# Fitting a nanobody to a Streptomyces antitoxin

How can a binder grip a surface where oily side chains sit among positive charges? That is the problem posed by this site on a *Streptomyces* antitoxin of the type II toxin-antitoxin prevent-host-death family, where leucine, proline and tryptophan lie beside arginine and lysine.

Target sequence: METTSGSADDLRSGWSPVLTRVRLKAAHHVVTRHGHAAAVLVPAAWHAQAGGTVTDTITAETAVRGLSDLLDRAQGGEHVAVTHRGKPAAVAVPPEWHAQTTSSAPDDRADTTAQAVTDPT

Starting nanobody: QLQLVESGGGLVQAGGSMRLSCAASGSISNYDMGWHRQAPGKQRELVAAIFDEDTYYDDSVKGRFTISRDNTKNTVYLQMNSLKVEDTAVYYCARYDYTPSGPTMYWGQGTQVTVSS

In silico complex, binder last:
Amino acid sequence: METTSGSADDLRSGWSPVLTRVRLKAAHHVVTRHGHAAAVLVPAAWHAQAGGTVTDTITAETAVRGLSDLLDRAQGGEHVAVTHRGKPAAVAVPPEWHAQTTSSAPDDRADTTAQAVTDPT
Amino acid sequence: QLQLVESGGGLVQAGGSMRLSCAASGSISNYDMGWHRQAPGKQRELVAAIFDEDTYYDDSVKGRFTISRDNTKNTVYLQMNSLKVEDTAVYYCARYDYTPSGPTMYWGQGTQVTVSS
Repeated sequence: METTSGSADDLRSGWSPVLTRVRLKAAHHVVTRHGHAAAVLVPAAWHAQAGGTVTDTITAETAVRGLSDLLDRAQGGEHVAVTHRGKPAAVAVPPEWHAQTTSSAPDDRADTTAQAVTDPT
Repeated sequence: QLQLVESGGGLVQAGGSMRLSCAASGSISNYDMGWHRQAPGKQRELVAAIFDEDTYYDDSVKGRFTISRDNTKNTVYLQMNSLKVEDTAVYYCARYDYTPSGPTMYWGQGTQVTVSS
């Protein structure tokens, strides 16, 4: 499992690369405010496999535009999915939930390339 | 059925340039597309991706590689400049389908890029 970390300000300016790494490389990204974890962005597939329950679904544009609200919701215990092309790509989760979920069993990284199909027709 | 056919690979000296093409048998205009590469003994890794007009580059290629697409020709390109020996790999074109279980990639057959010093 690849894990990266950055401040909320860094995420505002670097949203697209972070979301792409979460979506396509199954990375987990810890978002901090004032040096403390405020949320973790996790792959949607990993979240479902880990038994998470999404309470709301918003677009990536809405998420970045209202990033402070997203982080407040995650700190308040919500799991908020963020979409890409209308599909859940990432979920913003409470840092405490993420820590408990990852510390009890190191997860199998979702191998998004393992589902690939070569289709030469 | 979707076919993705890569071309343009070959042997090139370090510091050189090469352009890869990926021709799709069907429309790509509503899909995210990407290039991945696999060096001998290594896992296949994401190199670049294109989402409508937005792009992503791995840090190892940023500033040297450019992904582009021509939706009228159902073709994706990878312009590779300032090539390094460590860029040597089989390069695969991908189309991404997003599912609840994560992205599913449709791959081409790959094209070999060999960078000699």

All structures and binding changes here are computed, not measured. Residues are numbered sequentially along each chain, not by an antibody scheme.

## CDR3 and the target's tail

The first design makes one swap in CDR3, M105->F. The methionine rests against target T113 and A116, and its backbone hydrogen-bonds to that of target V117.

Predicted binding is improved, and the swap is kept. F105 loses those contacts and only grazes target L24 and T118, so the contacts do not explain the gain.

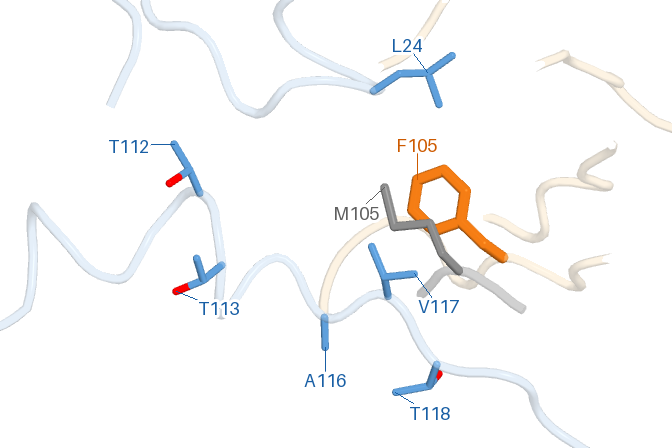
M105->F near target L24, T113, A116 and V117, with the old side chain gray, the new one orange and target residues blue. The close-ups each come from a single predicted structure, whose polar contacts are dashed; the text goes by what most predictions agree on, which may be fewer bonds.

## CDR2 and CDR3 along the helix

Next comes F51->V + D52->F + P103->T + T104->S. In CDR2, F51 lies against target T20 and R23, and D52 forms a salt bridge with target R85. In CDR3, P103 brushes target R23 and L24, and T104 brushes target T118.

This scores above the best design so far, and all four swaps carry forward. In a shifted pose, V51 contacts target T20, F52 leans on target R85, T103 hydrogen-bonds to the backbone of target R23, and S104 has no steady partner. Binder F105 settles onto target L24, while binder N30 and D32 lose hydrogen bonds. Threonine offers a hydrogen-bond donor that proline lacks, which may help, but no swap can be credited alone.

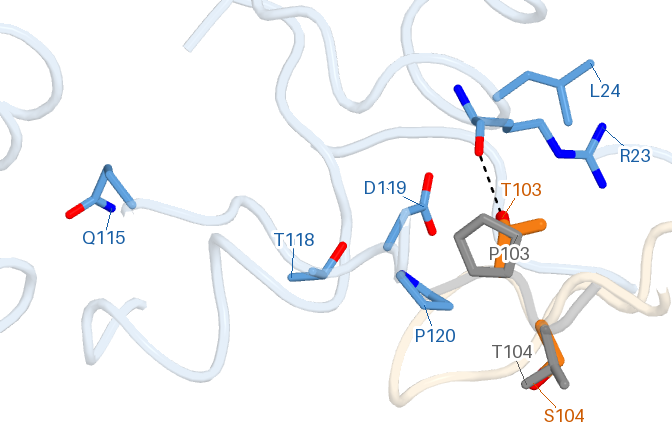
P103->T + T104->S with target R23, L24 and T118.

In F52->N + Y96->R + Y98->W + T103->H, all the outgoing residues touch the target: F52 at R85, Y96 at L24, Y98 at R23 and K87, and T103 at the R23 backbone.

Predicted binding is greatly reduced, and the swaps are dropped. No reliable pose emerges. Adding arginine near a positively charged helix may contribute.

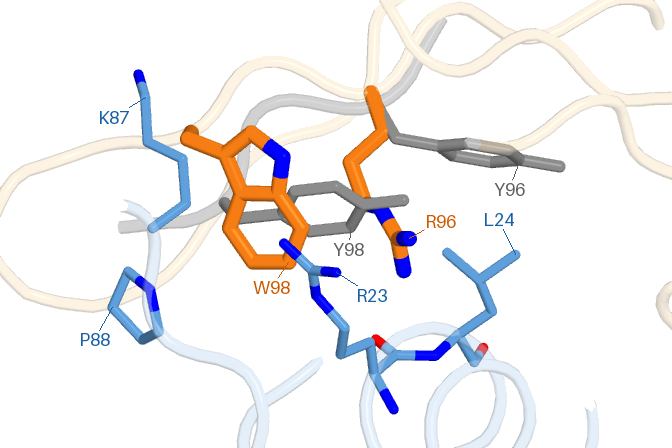
Y98->W + Y96->R laid onto the earlier design's pose, beside target R23, L24 and K87.

The design D54->T + Y57->D + Y98->F spans both loops. Binder D54 hydrogen-bonds to target S16, binder Y57 has no steady contact, and binder Y98 lies against target R23 and K87.

Predicted binding is improved, making this the best design so far. T54 only skims target S16, D57 still has no partner, and F98 rests on target R23 and L24. The pose shifts again, moving binder F52 from target R85 into a pocket lined by W15, S16, L19, T20, R23, H84 and A89. Burying that ring plausibly helps, and losing the tyrosine hydroxyl may suit the nearby leucine, though the effects are not separated.

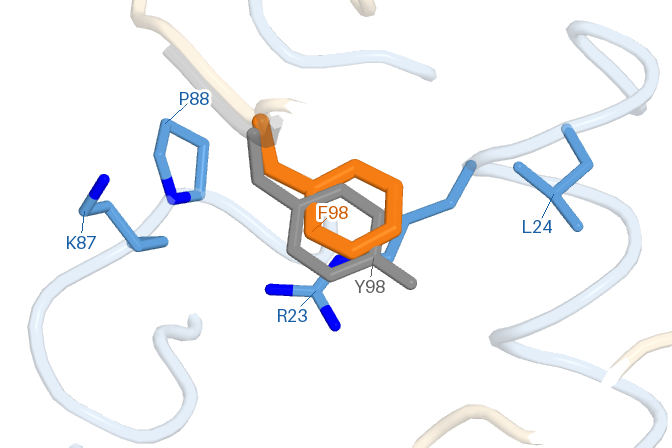
Y98->F beside target R23, L24, K87 and P88.

## In and around the pocket

With V51->T + G102->A + S104->Y, the valine being replaced sits on target T20, the glycine grazes target A45 and T113, and the serine has no steady contact.

The design scores far below the best so far and is set aside. Each new residue touches the target only lightly: T51 at H84 and R85, A102 at A45, and Y104 at V117. Binder D32 gains a salt bridge to target R23, but F52 leaves target S16, L19 and R23 for R85. The new charge pair apparently cannot repay the lost burial.

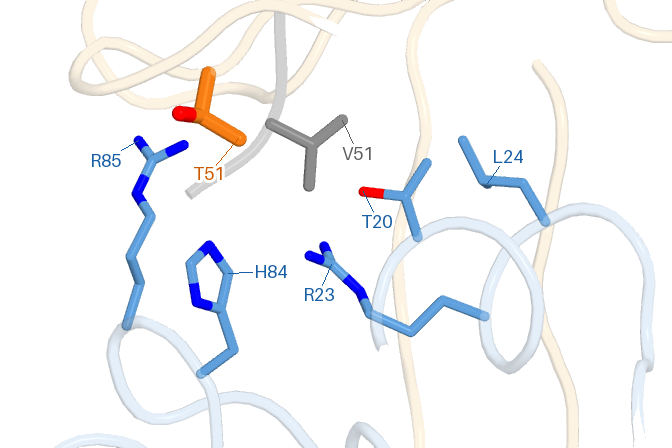
V51->T among target T20, R23, H84 and R85.

The swaps F52->S + T99->S + G102->R + F105->R replace the pocket ring and the ring lying on target L24 and A114. Binder T99 and G102 make glancing contacts, the first with target P88 and the second with A45 and T113.

Predicted binding falls sharply, so none is kept. The model cannot place this binder with confidence. Losing two rings while adding positive charge is a plausible cause.

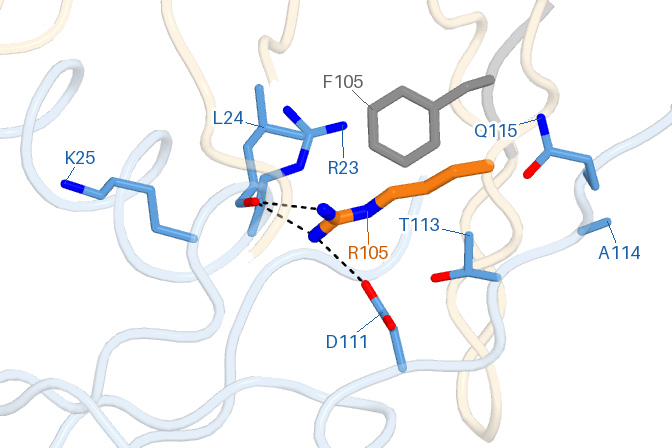
F105->R near target R23, L24, K25 and A114.

D97->S + F98->P + T99->H + G102->A stays within CDR3. D97 forms a salt bridge with target K87 and F98 covers target R23 and L24, while T99 and G102 make the same glancing contacts.

This design scores far below the best so far and is discarded. In a shifted pose, S97 makes a backbone hydrogen bond with target R23, P98 and H99 just reach target K87 and P88 respectively, and A102 has no steady partner. Target R23 gains a salt bridge with binder D32 but loses binder F52 and T103, and the hydrogen bond from binder E53 to target H84 disappears. Proline may distort the loop as well as removing an aromatic face.

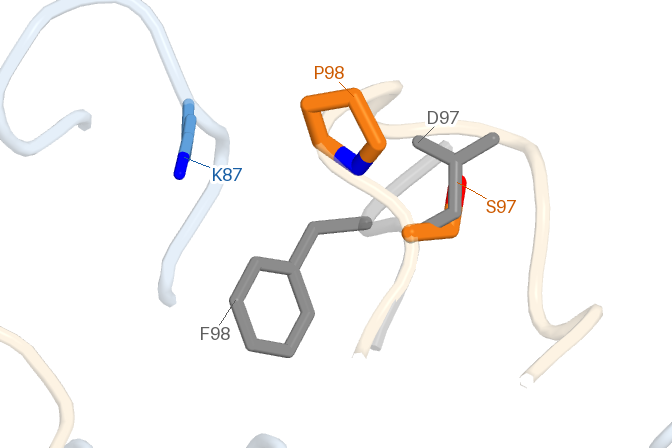
F98->P + D97->S near target K87, with the old binder laid onto the new pose.

In D32->E + F52->E + F98->Y, the CDR1 aspartate starts in faint contact with target R23 and R85. F52 occupies the pocket, and F98 lies on target R23 and L24.

Predicted binding is greatly reduced, and the swaps are dropped. Both new glutamates hydrogen-bond to target H84, E32 pairs with target R85, and Y98 moves to target H84, R85 and K87. Binder E53, however, loses its own bonds to H84 and R85. The new acids seem merely to take over a neighbor's job while leaving most of the pocket empty.

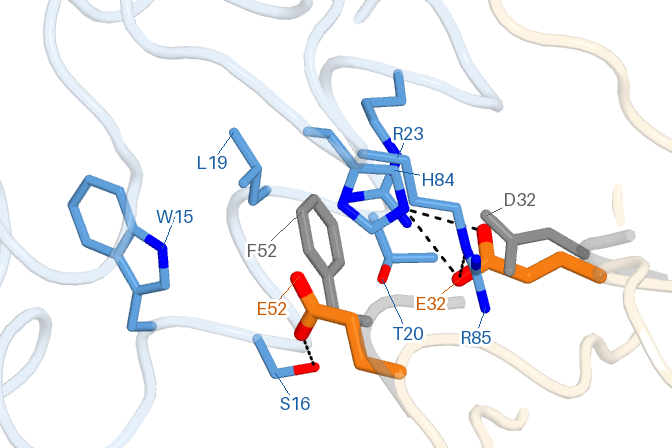
F52->E + D32->E with target W15, L19, R23, H84 and R85.

The design F52->P + T54->N + S101->G + T103->K changes the pocket residue and the threonine bonded to the backbone of target R23. Binder T54 skims target S16, and binder S101 skims target A45 and T113.

It scores far below the best design so far, which stands. No dependable pose is found, but proline probably cannot reach as far into the pocket, and lysine may be repelled by target R23.

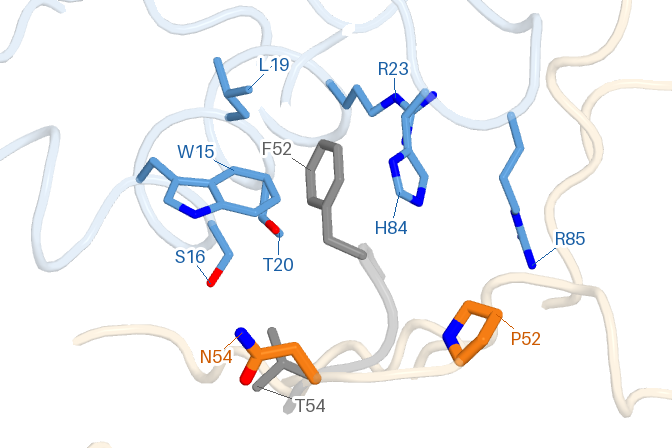
F52->P + T54->N laid onto the earlier design's pose, near target W15, S16, L19 and T20.

## The helix face and the neighboring strands

The single swap Y96->H replaces a CDR3 tyrosine that rests on target L24.

Predicted binding is greatly reduced, so tyrosine stays. H96 still contacts the leucine, while binder T54 gains a hydrogen bond to target S16 and binder E53 loses one to target H84. The smaller, more polar ring probably covers the leucine less well: keeping a contact does not guarantee keeping its value.

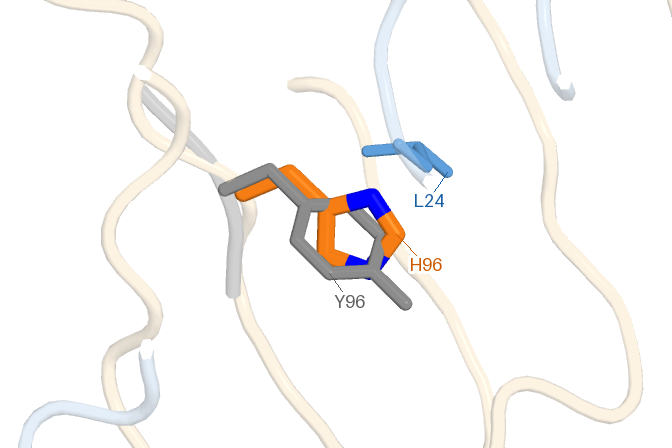
Y96->H beside target L24.

Before the swaps D32->H + V51->Y + D97->E + T99->F, D32 lightly touches target R23 and R85, V51 sits on target T20, D97 pairs with target K87, and T99 brushes target P88.

The result scores far below the best design so far and is not kept. Its pose is uncertain. Tyrosine might crowd the adjacent binder F52, but no contacts are available to confirm this.

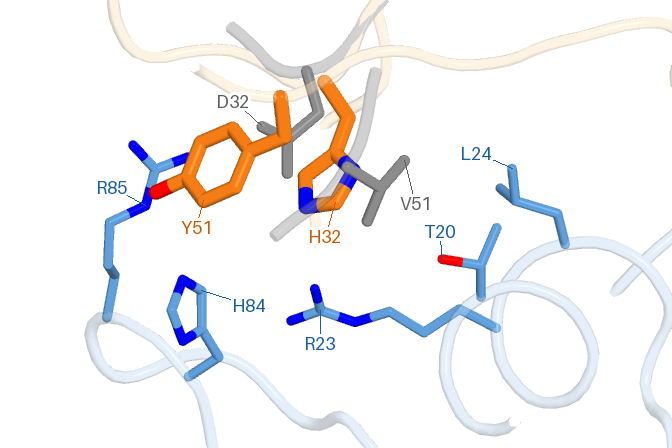
V51->Y + D32->H laid onto the earlier design's pose, with target T20, R23, H84 and R85.

D32->E + F52->L + F98->Y + F105->H alters the aspartate near target R23 and R85, the pocket ring, and both phenylalanines on target L24.

Predicted binding drops steeply, and the design is set aside without a trustworthy pose. Leucine may not fill the space of a flat ring, and the more polar rings may suit target L24 poorly.

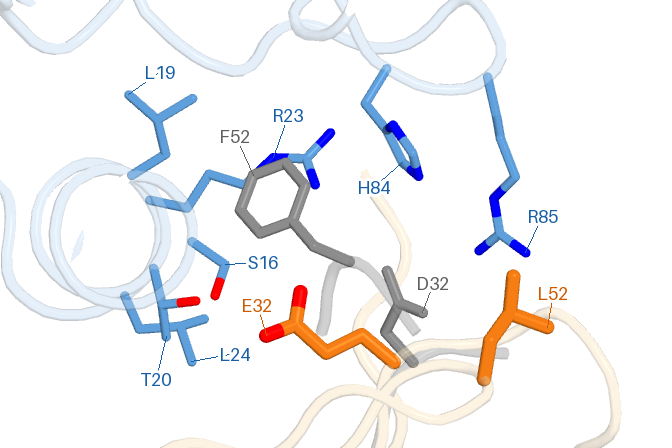
F52->L + D32->E laid onto the earlier design's pose, near target L19, T20, R23 and H84.

In A49->V + T103->Q + F105->L, the CDR2 alanine just reaches target L24, T103 bonds to the backbone of target R23, and F105 lies on target L24 and A114.

This scores far below the best design so far and is discarded. The model settles on no clear pose. Each swap keeps its broad chemical class, which suggests that size and shape matter here.

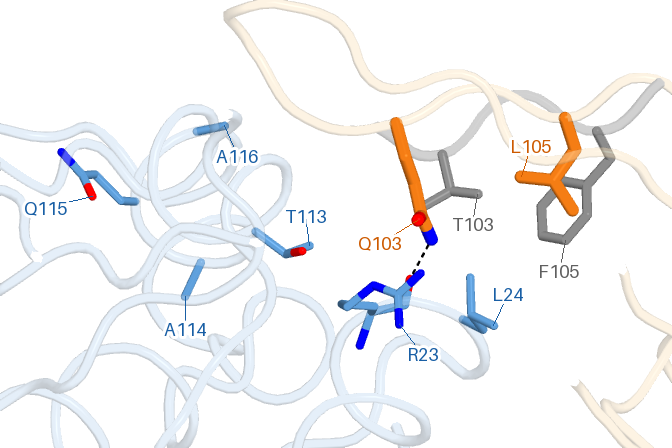
T103->Q + F105->L with target R23, L24 and A114.

The design D32->Y + Y96->W + S104->T replaces the aspartate grazing target R23 and R85, the tyrosine on target L24, and a serine without a steady partner.

Predicted binding is much reduced, and the swaps are dropped. The nanobody docks differently: Y32 meets target H98 and A99, W96 meets target T102 and S103, and T104 meets target D108. The larger rings may not fit the earlier arrangement.

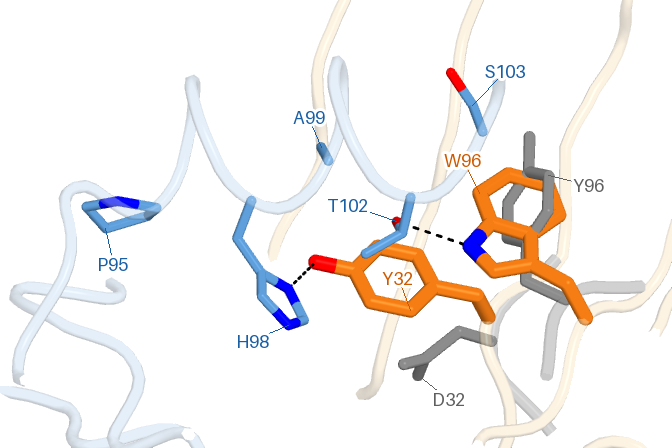
D32->Y + Y96->W near target H98, A99, T102 and S103, with the old binder laid onto the new pose.

## The pocket and the CDR3 tip

F52->W + F98->M + P100->R exchanges the pocket ring, the ring on target R23 and L24, and a proline resting against target P88.

The design scores far below the best so far and is not retained. W52 keeps only target W15, S16 and H84, M98 contacts target R23 and K87, and R100 skims target A44, A45 and P88. Binder D32 gains a salt bridge to target R23, while binder E53 loses its hydrogen bond to target H84. Tryptophan may be too bulky to seat fully, though the other swaps also give up nonpolar contacts.

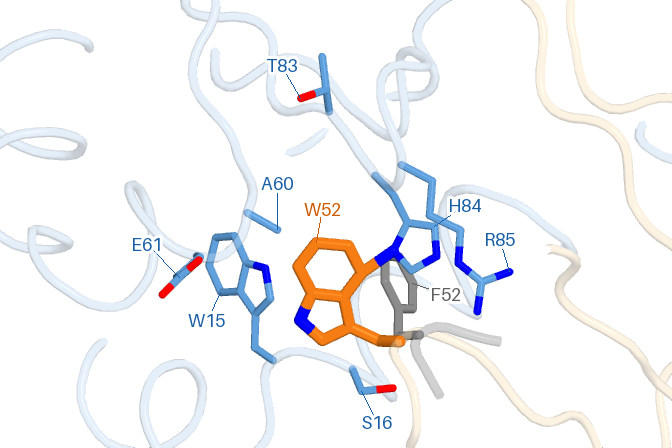
F52->W among target W15, S16, H84 and R85.

In D97->W + S101->K + G102->A, the aspartate starts out paired with target K87, while the serine and glycine graze target A45 and T113.

Predicted binding is reduced, though less severely, and the best design so far stands. W97 lies against target K87, and K101 and A102 brush target A45. Elsewhere, binder D32, E53 and P100 gain contacts with target R23, H84 and A45 respectively, but binder F105 comes off target L24. Those gains apparently do not offset the lost salt bridge and leucine cover.

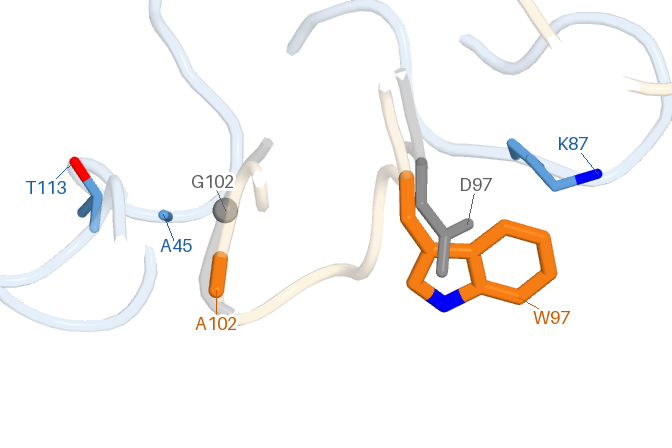
D97->W + G102->A with target A45, K87 and T113.

## The whole interface

The best design overall carries F51->V + D52->F + D54->T + Y57->D + Y98->F + P103->T + T104->S + M105->F. It scores far above the starting nanobody, and its interface is predicted with confidence.

Final sequence: QLQLVESGGGLVQAGGSMRLSCAASGSISNYDMGWHRQAPGKQRELVAAIVFETTYDDDSVKGRFTISRDNTKNTVYLQMNSLKVEDTAVYYCARYDFTPSGTSFYWGQGTQVTVSS

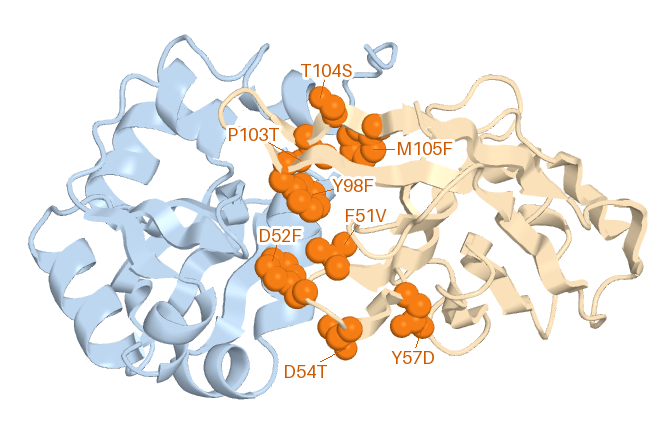
The final complex, with the target pale blue, the binder pale orange and side chains that differ from the start as orange spheres.

The predictions favor aromatic rings along the target helix. Binder F52 fills the pocket between that helix and target H84 and A89, while binder Y96, F98 and F105 gather around target L24, helped by framework L46. Binder V51 and Y56 cover target T20. Around this core, the favored partners are polar: binder E53, D58 and D97 pair with target R85, K25 and K87 respectively, and binder T103 hydrogen-bonds to the backbone of target R23.

The predictions disfavor histidine at binder position 96. Less certainly, because those swaps come in groups, they also disfavor replacing F52, even with leucine or tryptophan, adding positive charge to CDR3, and trading buried rings for extra salt bridges.